# Replacements in a minibinder against a clostridial DUF86 protein

The target is a DUF86 domain-containing protein from Clostridia.

Target sequence: MIDKDKINSKIIFIKERLSDLSALAKLSEEDFKSDKRNLASSCYWLQTSIEAMIDIVQHIAVKEGLIKFGDITSADFFKVLAEKGIVSEENLIKYIQMIKFCNRIVHIYQEVSEDEVIKIIKNNLNDFEEFLKEIVRHIRNKNDL

Starting binder: NLTKFEKERLRFAGSRYKILSFLFSSWFSDFKNGKGDEEFVLEMMRMVLEFAEEAIEEMKEIL

The predicted pose of the binder on its target:
């Protein structure tokens, strides 16, 4: 059975990170770039939010018996949830892009530009909210026994 | 041997460590120069605690 307390803890964590990222998104580009810690904090909070999303989808996929363990990636957990209708196929594309961005931070941090991060935090934080709505809907449907 | 998923998550943990190391070094430099800000210190401590909590959970899954 899924651990709802574990999932809710991750949801709260993501919401707190979105609040932190939104505060940085209010800075002008000049103010954001004036302190290298703004880029580092943004990347940290984006990565940890995406990792929390991965934790949620992995937990659901495993506990609901949706996949067999094998040599899979985090992206595969999102794909399985989309196949089962837990997340929309339209939003799956956005979640895969998030994972790709996370891998860029991990692999080539020096190539992650301030302009790219500024654009993400100003324009794409809603993608996290959409994910949370899909998860909350799934958890509530499980309660309707 | 580690699965692809486990290798991916280990790489993510390494990335978090590198970013935190930079932030901590930057904070410590400001502190030595009298530019320390209490809210920044608290934020750094929160990030370190989050990293430690994730490391503990990862170890529980291995053990």
């Amino acid at each position: 059975m899924i651990d709802k307390d574990k999932i809710n803890s991750k949801i709260i964590f993501i919401k707190e990170r979105l609040s932190d990222l939104s505060a940085l998104a209010k800075l002008s580009e000049e103010d954001f770039k004036s302190d290298k810690r703004n880029l580092a904090s943004s990347c940290y909070w984006l990565q940890t939010s995406i990792e929390a999303m991965i934790d949620i989808v992995q937990h659901i996929a495993v506990k609901e018996g949706l996949i067999k363990f094998g040599d899979i990636t985090s992206a595969d957990f999102f794909k399985v949830l989309a196949e089962k209708g837990i997340v929309s196929e339209e939003n799956l594309i956005k979640y895969i892009q998030m994972i790709k961005f996370c891998n860029r931070i991990v692999h080539i941090y020096q190539e992650v530009s301030e302009d790219e991060v500024i654009k993400i935090i100003k324009n794409n934080l809603n993608d996290f909210e959409e994910f949370l709505k899909e998860i909350v809907r799934h958890i509530r449907n499980k309660n309707d026994l | 041997n580690l699965t692809k998923f486990e290798k991916e998550r280990l790489r993510f943990a390494g990335s978090r460590y590198k970013i935190l190391s930079f932030l901590f070094s930057s904070w410590f430099s400001d502190f030595k120069n009298g530019k320390g800000d209490e809210e920044f210190v608290l934020e750094m401590m929160r990030m370190v605690l989050e990293f430690a909590e994730e490391a503990i959970e990862e170890m529980k899954e291995i053990l």

All structures and effects described here come from computation, not from experiment.

## E8Y/R16N

Q: Would swapping the starting binder, our first reference, for E8Y/R16N improve predicted binding?

A: No, it is a setback. In the binder's first helix, Y8 reaches target N103 but gives up E8's hydrogen bonds to target S74. The shorter, neutral N16 hydrogen-bonds to target Q47 and E51 but loses R16's salt bridge to E51. Either loss could be responsible.

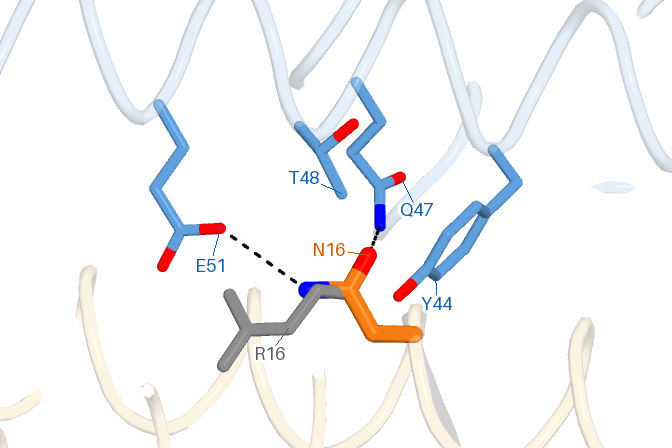
R16N beside target Y44, Q47, T48 and E51, with the old side chain gray, the new one orange and the target blue. The close-ups each come from a single predicted structure, whose polar contacts are dashed; the text counts only contacts that most of the models share.

## F12R/R46K

Q: Should F12R/R46K be considered a predicted downgrade?

A: No, it is essentially a lateral move. Like F12, first-helix R12 rests against target E51, C102 and V106, and it adds a salt bridge to E51. In the second helix, K46 avoids R46's proximity to the positive target R17. Binder S15's lost hydrogen bond to target Q47 may offset these gains.

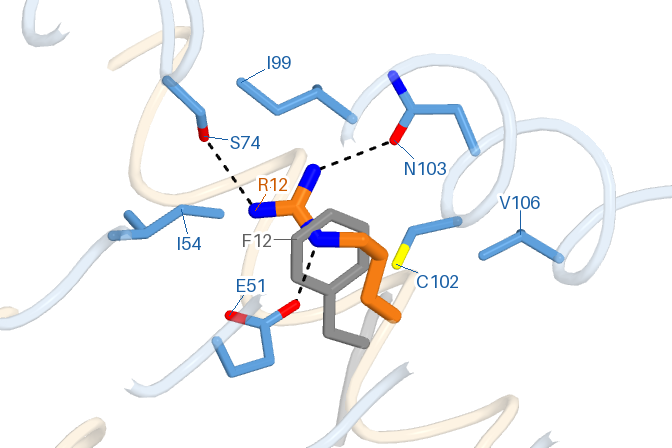
F12R among target E51, S74, C102, N103 and V106.

## E8A/L23I/E50D

Q: True or false: E8A/L23I/E50D changes predicted binding very little.

A: False; it deteriorates sharply, and no reliable bound arrangement emerges. Alanine cannot make E8's hydrogen bonds to target S74. Isoleucine reshapes a first-helix contact with target R37 and A40, and aspartate shortens the second-helix side chain that pairs with target R17. The blame cannot be divided.

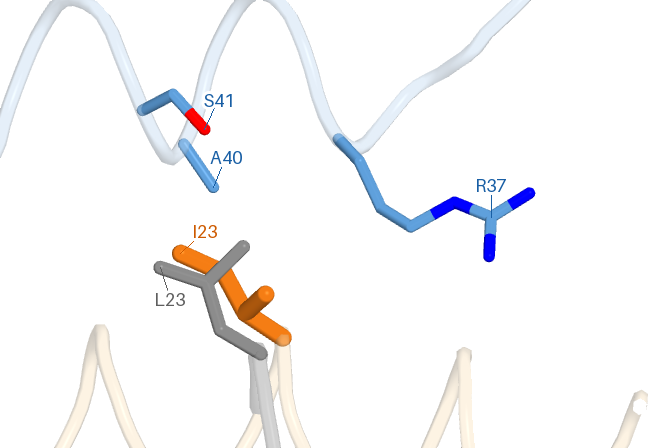
L23I near target R37, A40 and S41.

## F5L/E8R/E43D

Q: Would ordering F5L/E8R/E43D give me a better predicted binder?

A: No, an equivalent one. L5, early in the first helix, keeps F5's packing against target Q58 and F77 but loses I54. R8 still hydrogen-bonds to target S74 and adds N103, while second-helix D43 is no longer near the like-charged target D20. Small gains and losses may cancel.

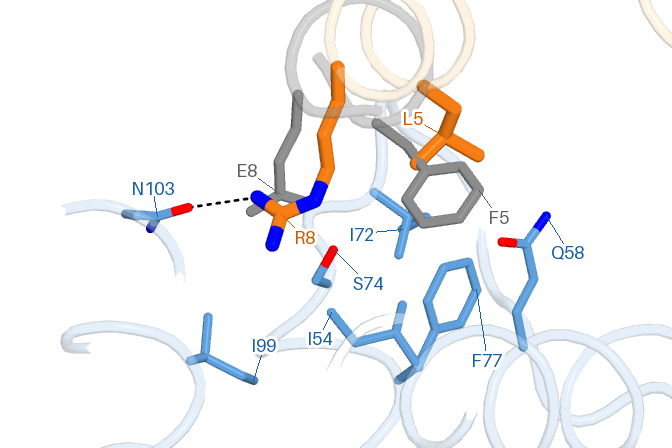
F5L and E8R with target I54, Q58, S74, F77 and N103.

## R9Y/D30E

Q: Predict the consequence of R9Y/D30E for target engagement.

A: Probably much weaker engagement, with no dependable placement of the binder. Both replacements alter first-helix salt bridges. Neutral tyrosine cannot reproduce R9's pairing with target E51 and D55, while glutamate lengthens the side chain facing target R37.

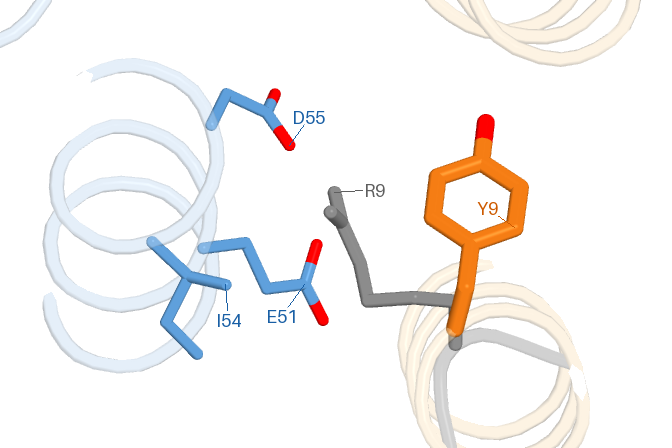
R9Y beside target E51, I54 and D55.

## F12L/D30A/E50D

Q: Would exchanging the reference for F12L/D30A/E50D improve the modelled interaction?

A: No, it is a large setback, and the complex cannot be modelled with confidence. Leucine replaces the ring lying against target C102 and V106, alanine removes the charge paired with target R37, and aspartate may fall short of target R17. Any of these could contribute.

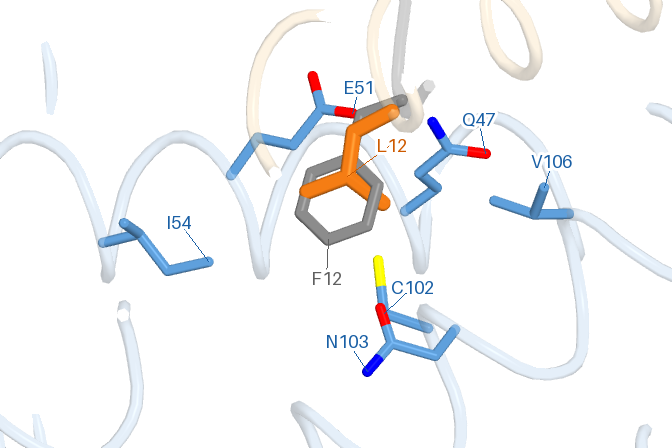
F12L near target Q47, E51, C102 and V106.

## R9D/F12L

Q: Does R9D/F12L count as a downgrade in computed binding?

A: Yes, a downgrade. D9 loses the salt bridges to target E51 and D55, and its negative charge should suit that acidic patch poorly. L12 stays against target E51 and C102 but leaves N103 and V106.

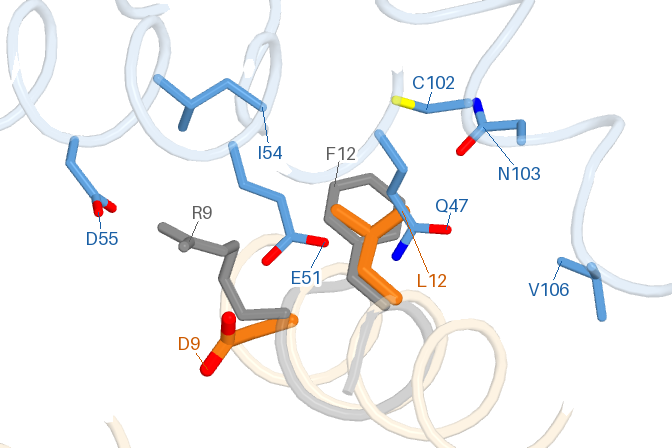
R9D and F12L with target Q47, E51, D55, C102 and V106.

## F12A/D37E

Q: True or false: F12A/D37E makes little difference to expected binding.

A: False; it improves greatly, and this mutant becomes the reference. A12 sheds the ring's packing but keeps the backbone hydrogen bond to target Q47. Binder position 37, in the loop, makes no lasting contact before or after. Elsewhere, binder W27 now meets target R37, and binder F51 takes over from M47 against target Y44. Removing the ring may let the helices settle differently, though neither replacement is tested alone.

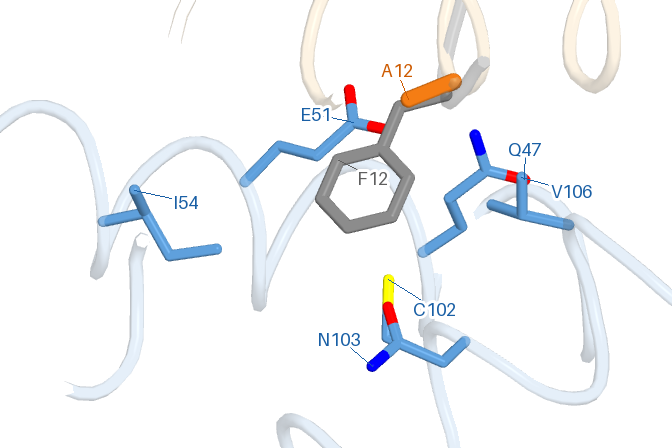
F12A facing target Q47, E51, C102 and V106.

## F40E/E61R

Q: Is F40E/E61R expected to be a better binder than the one I have now?

A: No, a worse one. Neither second-helix position holds the target in the reference. R61 brings positive charge near target K6, and binder F51 loses target Y44. Repulsion is a plausible cause, as is a disturbance of the binder's fold when F40 becomes charged.

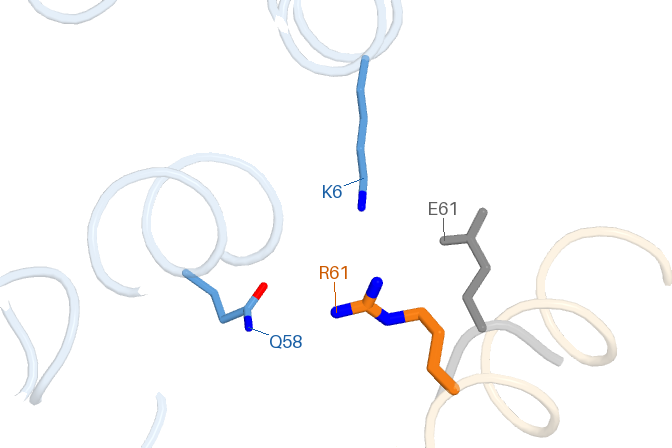
E61R near target K6 and Q58.

## F5A/A12H/E54A

Q: What should F5A/A12H/E54A do to target engagement?

A: Probably nothing appreciable. A5 gives up F5's packing against target I54, Q58, S74 and F77. H12 adds a hydrogen bond to target E51 and touches V106, perhaps compensating. Second-helix E54 only grazes target F13, so alanine there removes little.

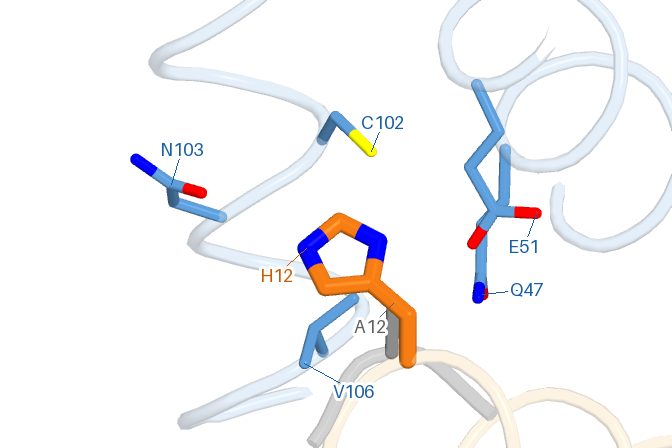
A12H with target Q47, E51 and V106.

## A12N/W27N

Q: Would adopting A12N/W27N improve our predicted hit?

A: No, it is a major setback. N12 bonds to target E51 much as H12 does. In the first helix, N27 trades tryptophan's packing against target R37 for a hydrogen bond, and binder F51 leaves target Y44. A broad ring may suit arginine's flat, charged end better than a small amide does.

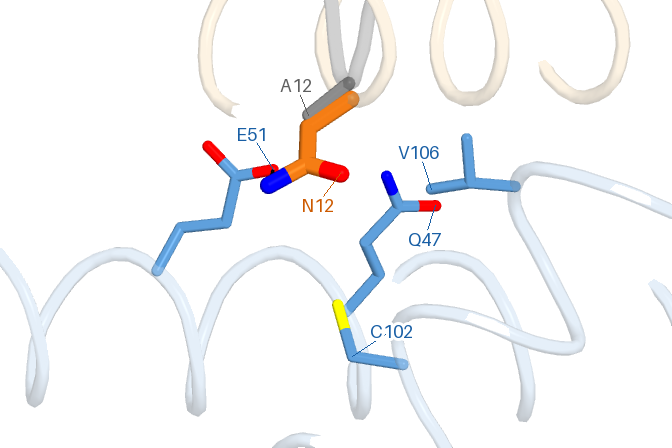
A12N beside target Q47, E51, C102 and V106.

## A12I/F51T

Q: Should we regard A12I/F51T as a predicted downgrade?

A: Yes, a steep one. I12 gains packing against target Q47, E51 and C102 but loses the backbone hydrogen bond to Q47. Second-helix T51 still touches target Y44, with a smaller, more polar side chain. Both new residues branch close to the backbone, which may strain their helices.

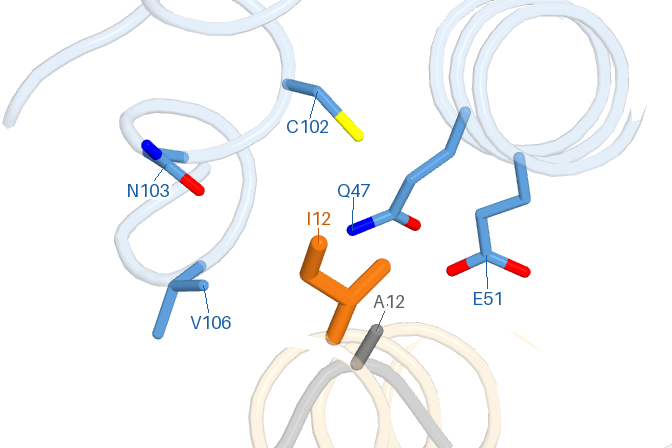
A12I among target Q47, E51, C102 and V106.

## K4N/E8N/S26W

Q: True or false: K4N/E8N/S26W leaves computed binding much as it is.

A: False; it falls steeply, and the binder's position becomes uncertain. Short asparagines replace K4 and E8, which hold the start of the first helix to target D71, T73 and S74. Farther along, tryptophan may crowd target R37 where serine fits.

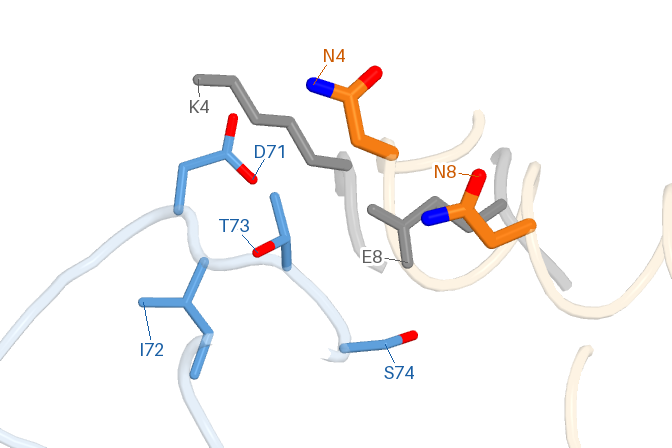
K4N and E8N near target D71, I72, T73 and S74, with the mutant laid onto the reference's pose.

## S15V/W27Y/D30E

Q: If I ordered S15V/W27Y/D30E, should I expect a better binder?

A: No, a much worse one. V15 exchanges serine's hydrogen bond to target Q47 for packing against I105. Y27 and E30 both keep their predecessors' contacts with target R37, while binder F51 again loses target Y44. These modest shifts do not readily explain so large a drop.

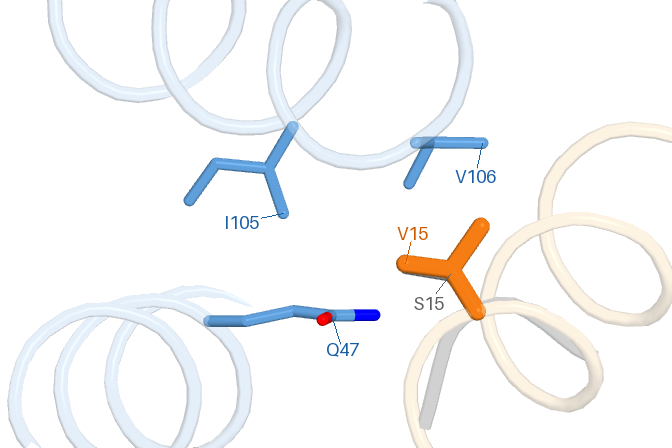
S15V with target Q47, I105 and V106.

## M44Q/F51L/E53D

Q: Predict how M44Q/F51L/E53D affects target engagement.

A: Probably stronger engagement, so this mutant is the new reference. Of these second-helix positions, only 51 touches the target, with leucine resting against Y44 as phenylalanine does. Binder A12 also gains contact with target E51. A slightly better fit is plausible, but no single replacement can take the credit.

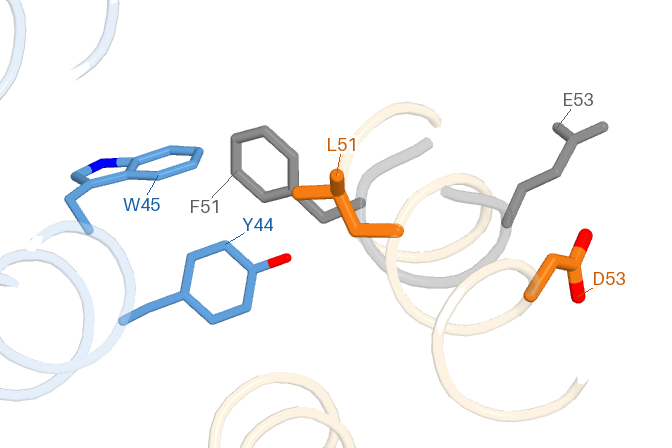
F51L and E53D near target Y44 and W45.

## K4I/R11P

Q: Would moving to K4I/R11P improve modelled binding?

A: No, it is a setback. I4 loses K4's backbone hydrogen bond to target D71 and only brushes I72 and T73. Where R11 skims target V106, P11 meets H107, but proline lacks a backbone NH and may distort the first helix.

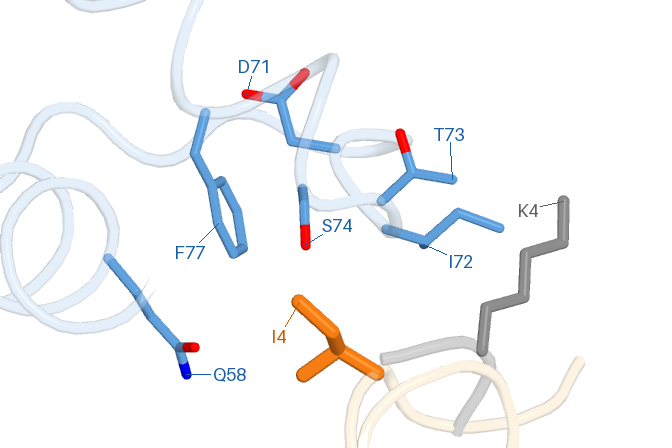
K4I beside target D71, I72 and T73.

## K4R/E8R/F22M

Q: Is K4R/E8R/F22M a downgrade in predicted affinity?

A: Yes, a severe one. R4 loses target D71 despite keeping the positive charge. R8 retains a hydrogen bond to target S74, though not to its backbone. First-helix M22 touches target Y109 instead of F22's partners K36, R37 and A40. Since E8R also appears in a neutral mutant, positions 4 and 22 are the likelier causes.

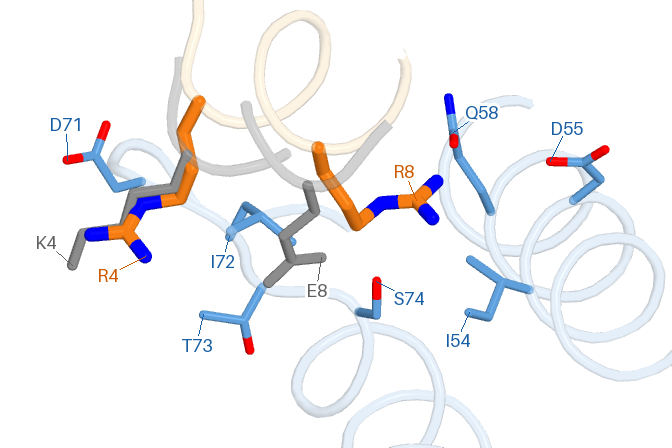
K4R and E8R with target D71, I72, T73 and S74.

## K4F/R16K/I19V

Q: True or false: K4F/R16K/I19V hardly alters predicted binding.

A: False; it deteriorates greatly, leaving no credible docked structure. Phenylalanine puts a nonpolar ring beside target D71. Lysine lacks R16's reach and broad tip for pairing with target E51, and valine shrinks a first-helix side chain nestled among target A40, C43, Y44 and Y109. Their separate effects are unknown.

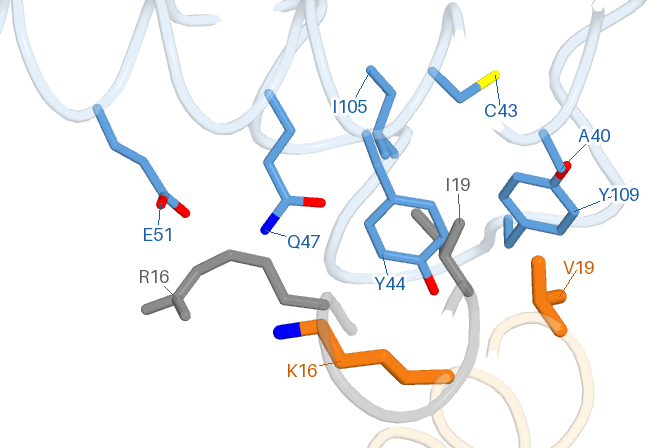
R16K and I19V near target A40, C43, Y44, E51 and Y109.

## E6D/A12W/S15V

Q: Would ordering E6D/A12W/S15V get me a better predicted binder?

A: No, an equivalent one. First-helix position 6 stays clear of the target. W12 keeps the backbone bond to target Q47, spreads across I54, I99 and C102, and hydrogen-bonds to N103. V15 again trades a hydrogen bond for packing. Bulk at binder position 12 can evidently be accommodated.

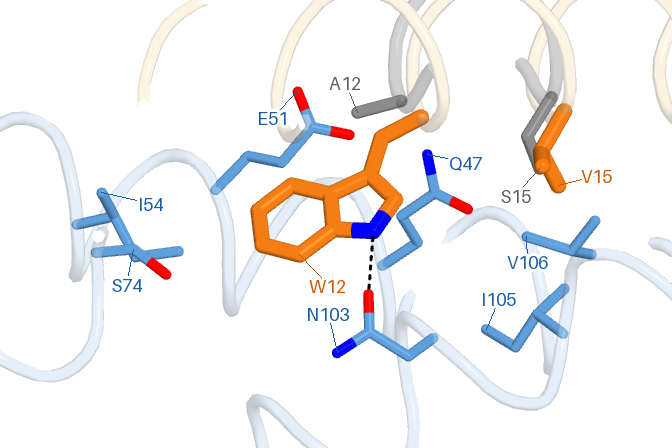
A12W and S15V among target Q47, E51, I54, N103, I105 and V106.

## The final design

The best design carries F12A/D37E and M44Q/F51L/E53D. Its predicted binding is far better than the starting binder's, and its interface is modelled with confidence.

Final sequence: NLTKFEKERLRAAGSRYKILSFLFSSWFSDFKNGKGEEEFVLEQMRMVLELADEAIEEMKEIL

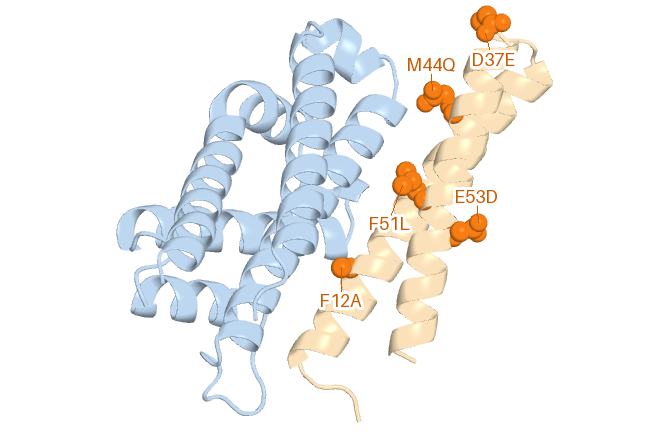
The final complex, with the target pale blue, the binder pale orange and side chains that differ from the start as orange spheres.

## What this target wants

The predictions favor one long helix that matches the target's charges, although every mutant combines replacements, so individual preferences are inferences. On the binder, they favor K4 and E8 against target D71, T73 and S74, and arginines at 9 and 16 facing target D55 and E51. Nonpolar I19, L20, F22 and L23 cover the surface around target A40 and Y44, with L51 joining from the second helix. Small S26, aromatic W27 and acidic D30 surround target R37.

At binder position 12, the models favor alanine with its backbone bonded to target Q47, though histidine and tryptophan also appear in neutral mutants. Binder F5 and S15 contribute contacts but seem replaceable in some combinations.

The predictions argue against replacing binder K4, removing the positive charges at 9 and 16, or altering W27 and D30. They also discourage proline within the first helix, threonine at 51 and positive charge near target K6. Extra contacts alone do not ensure better predicted binding.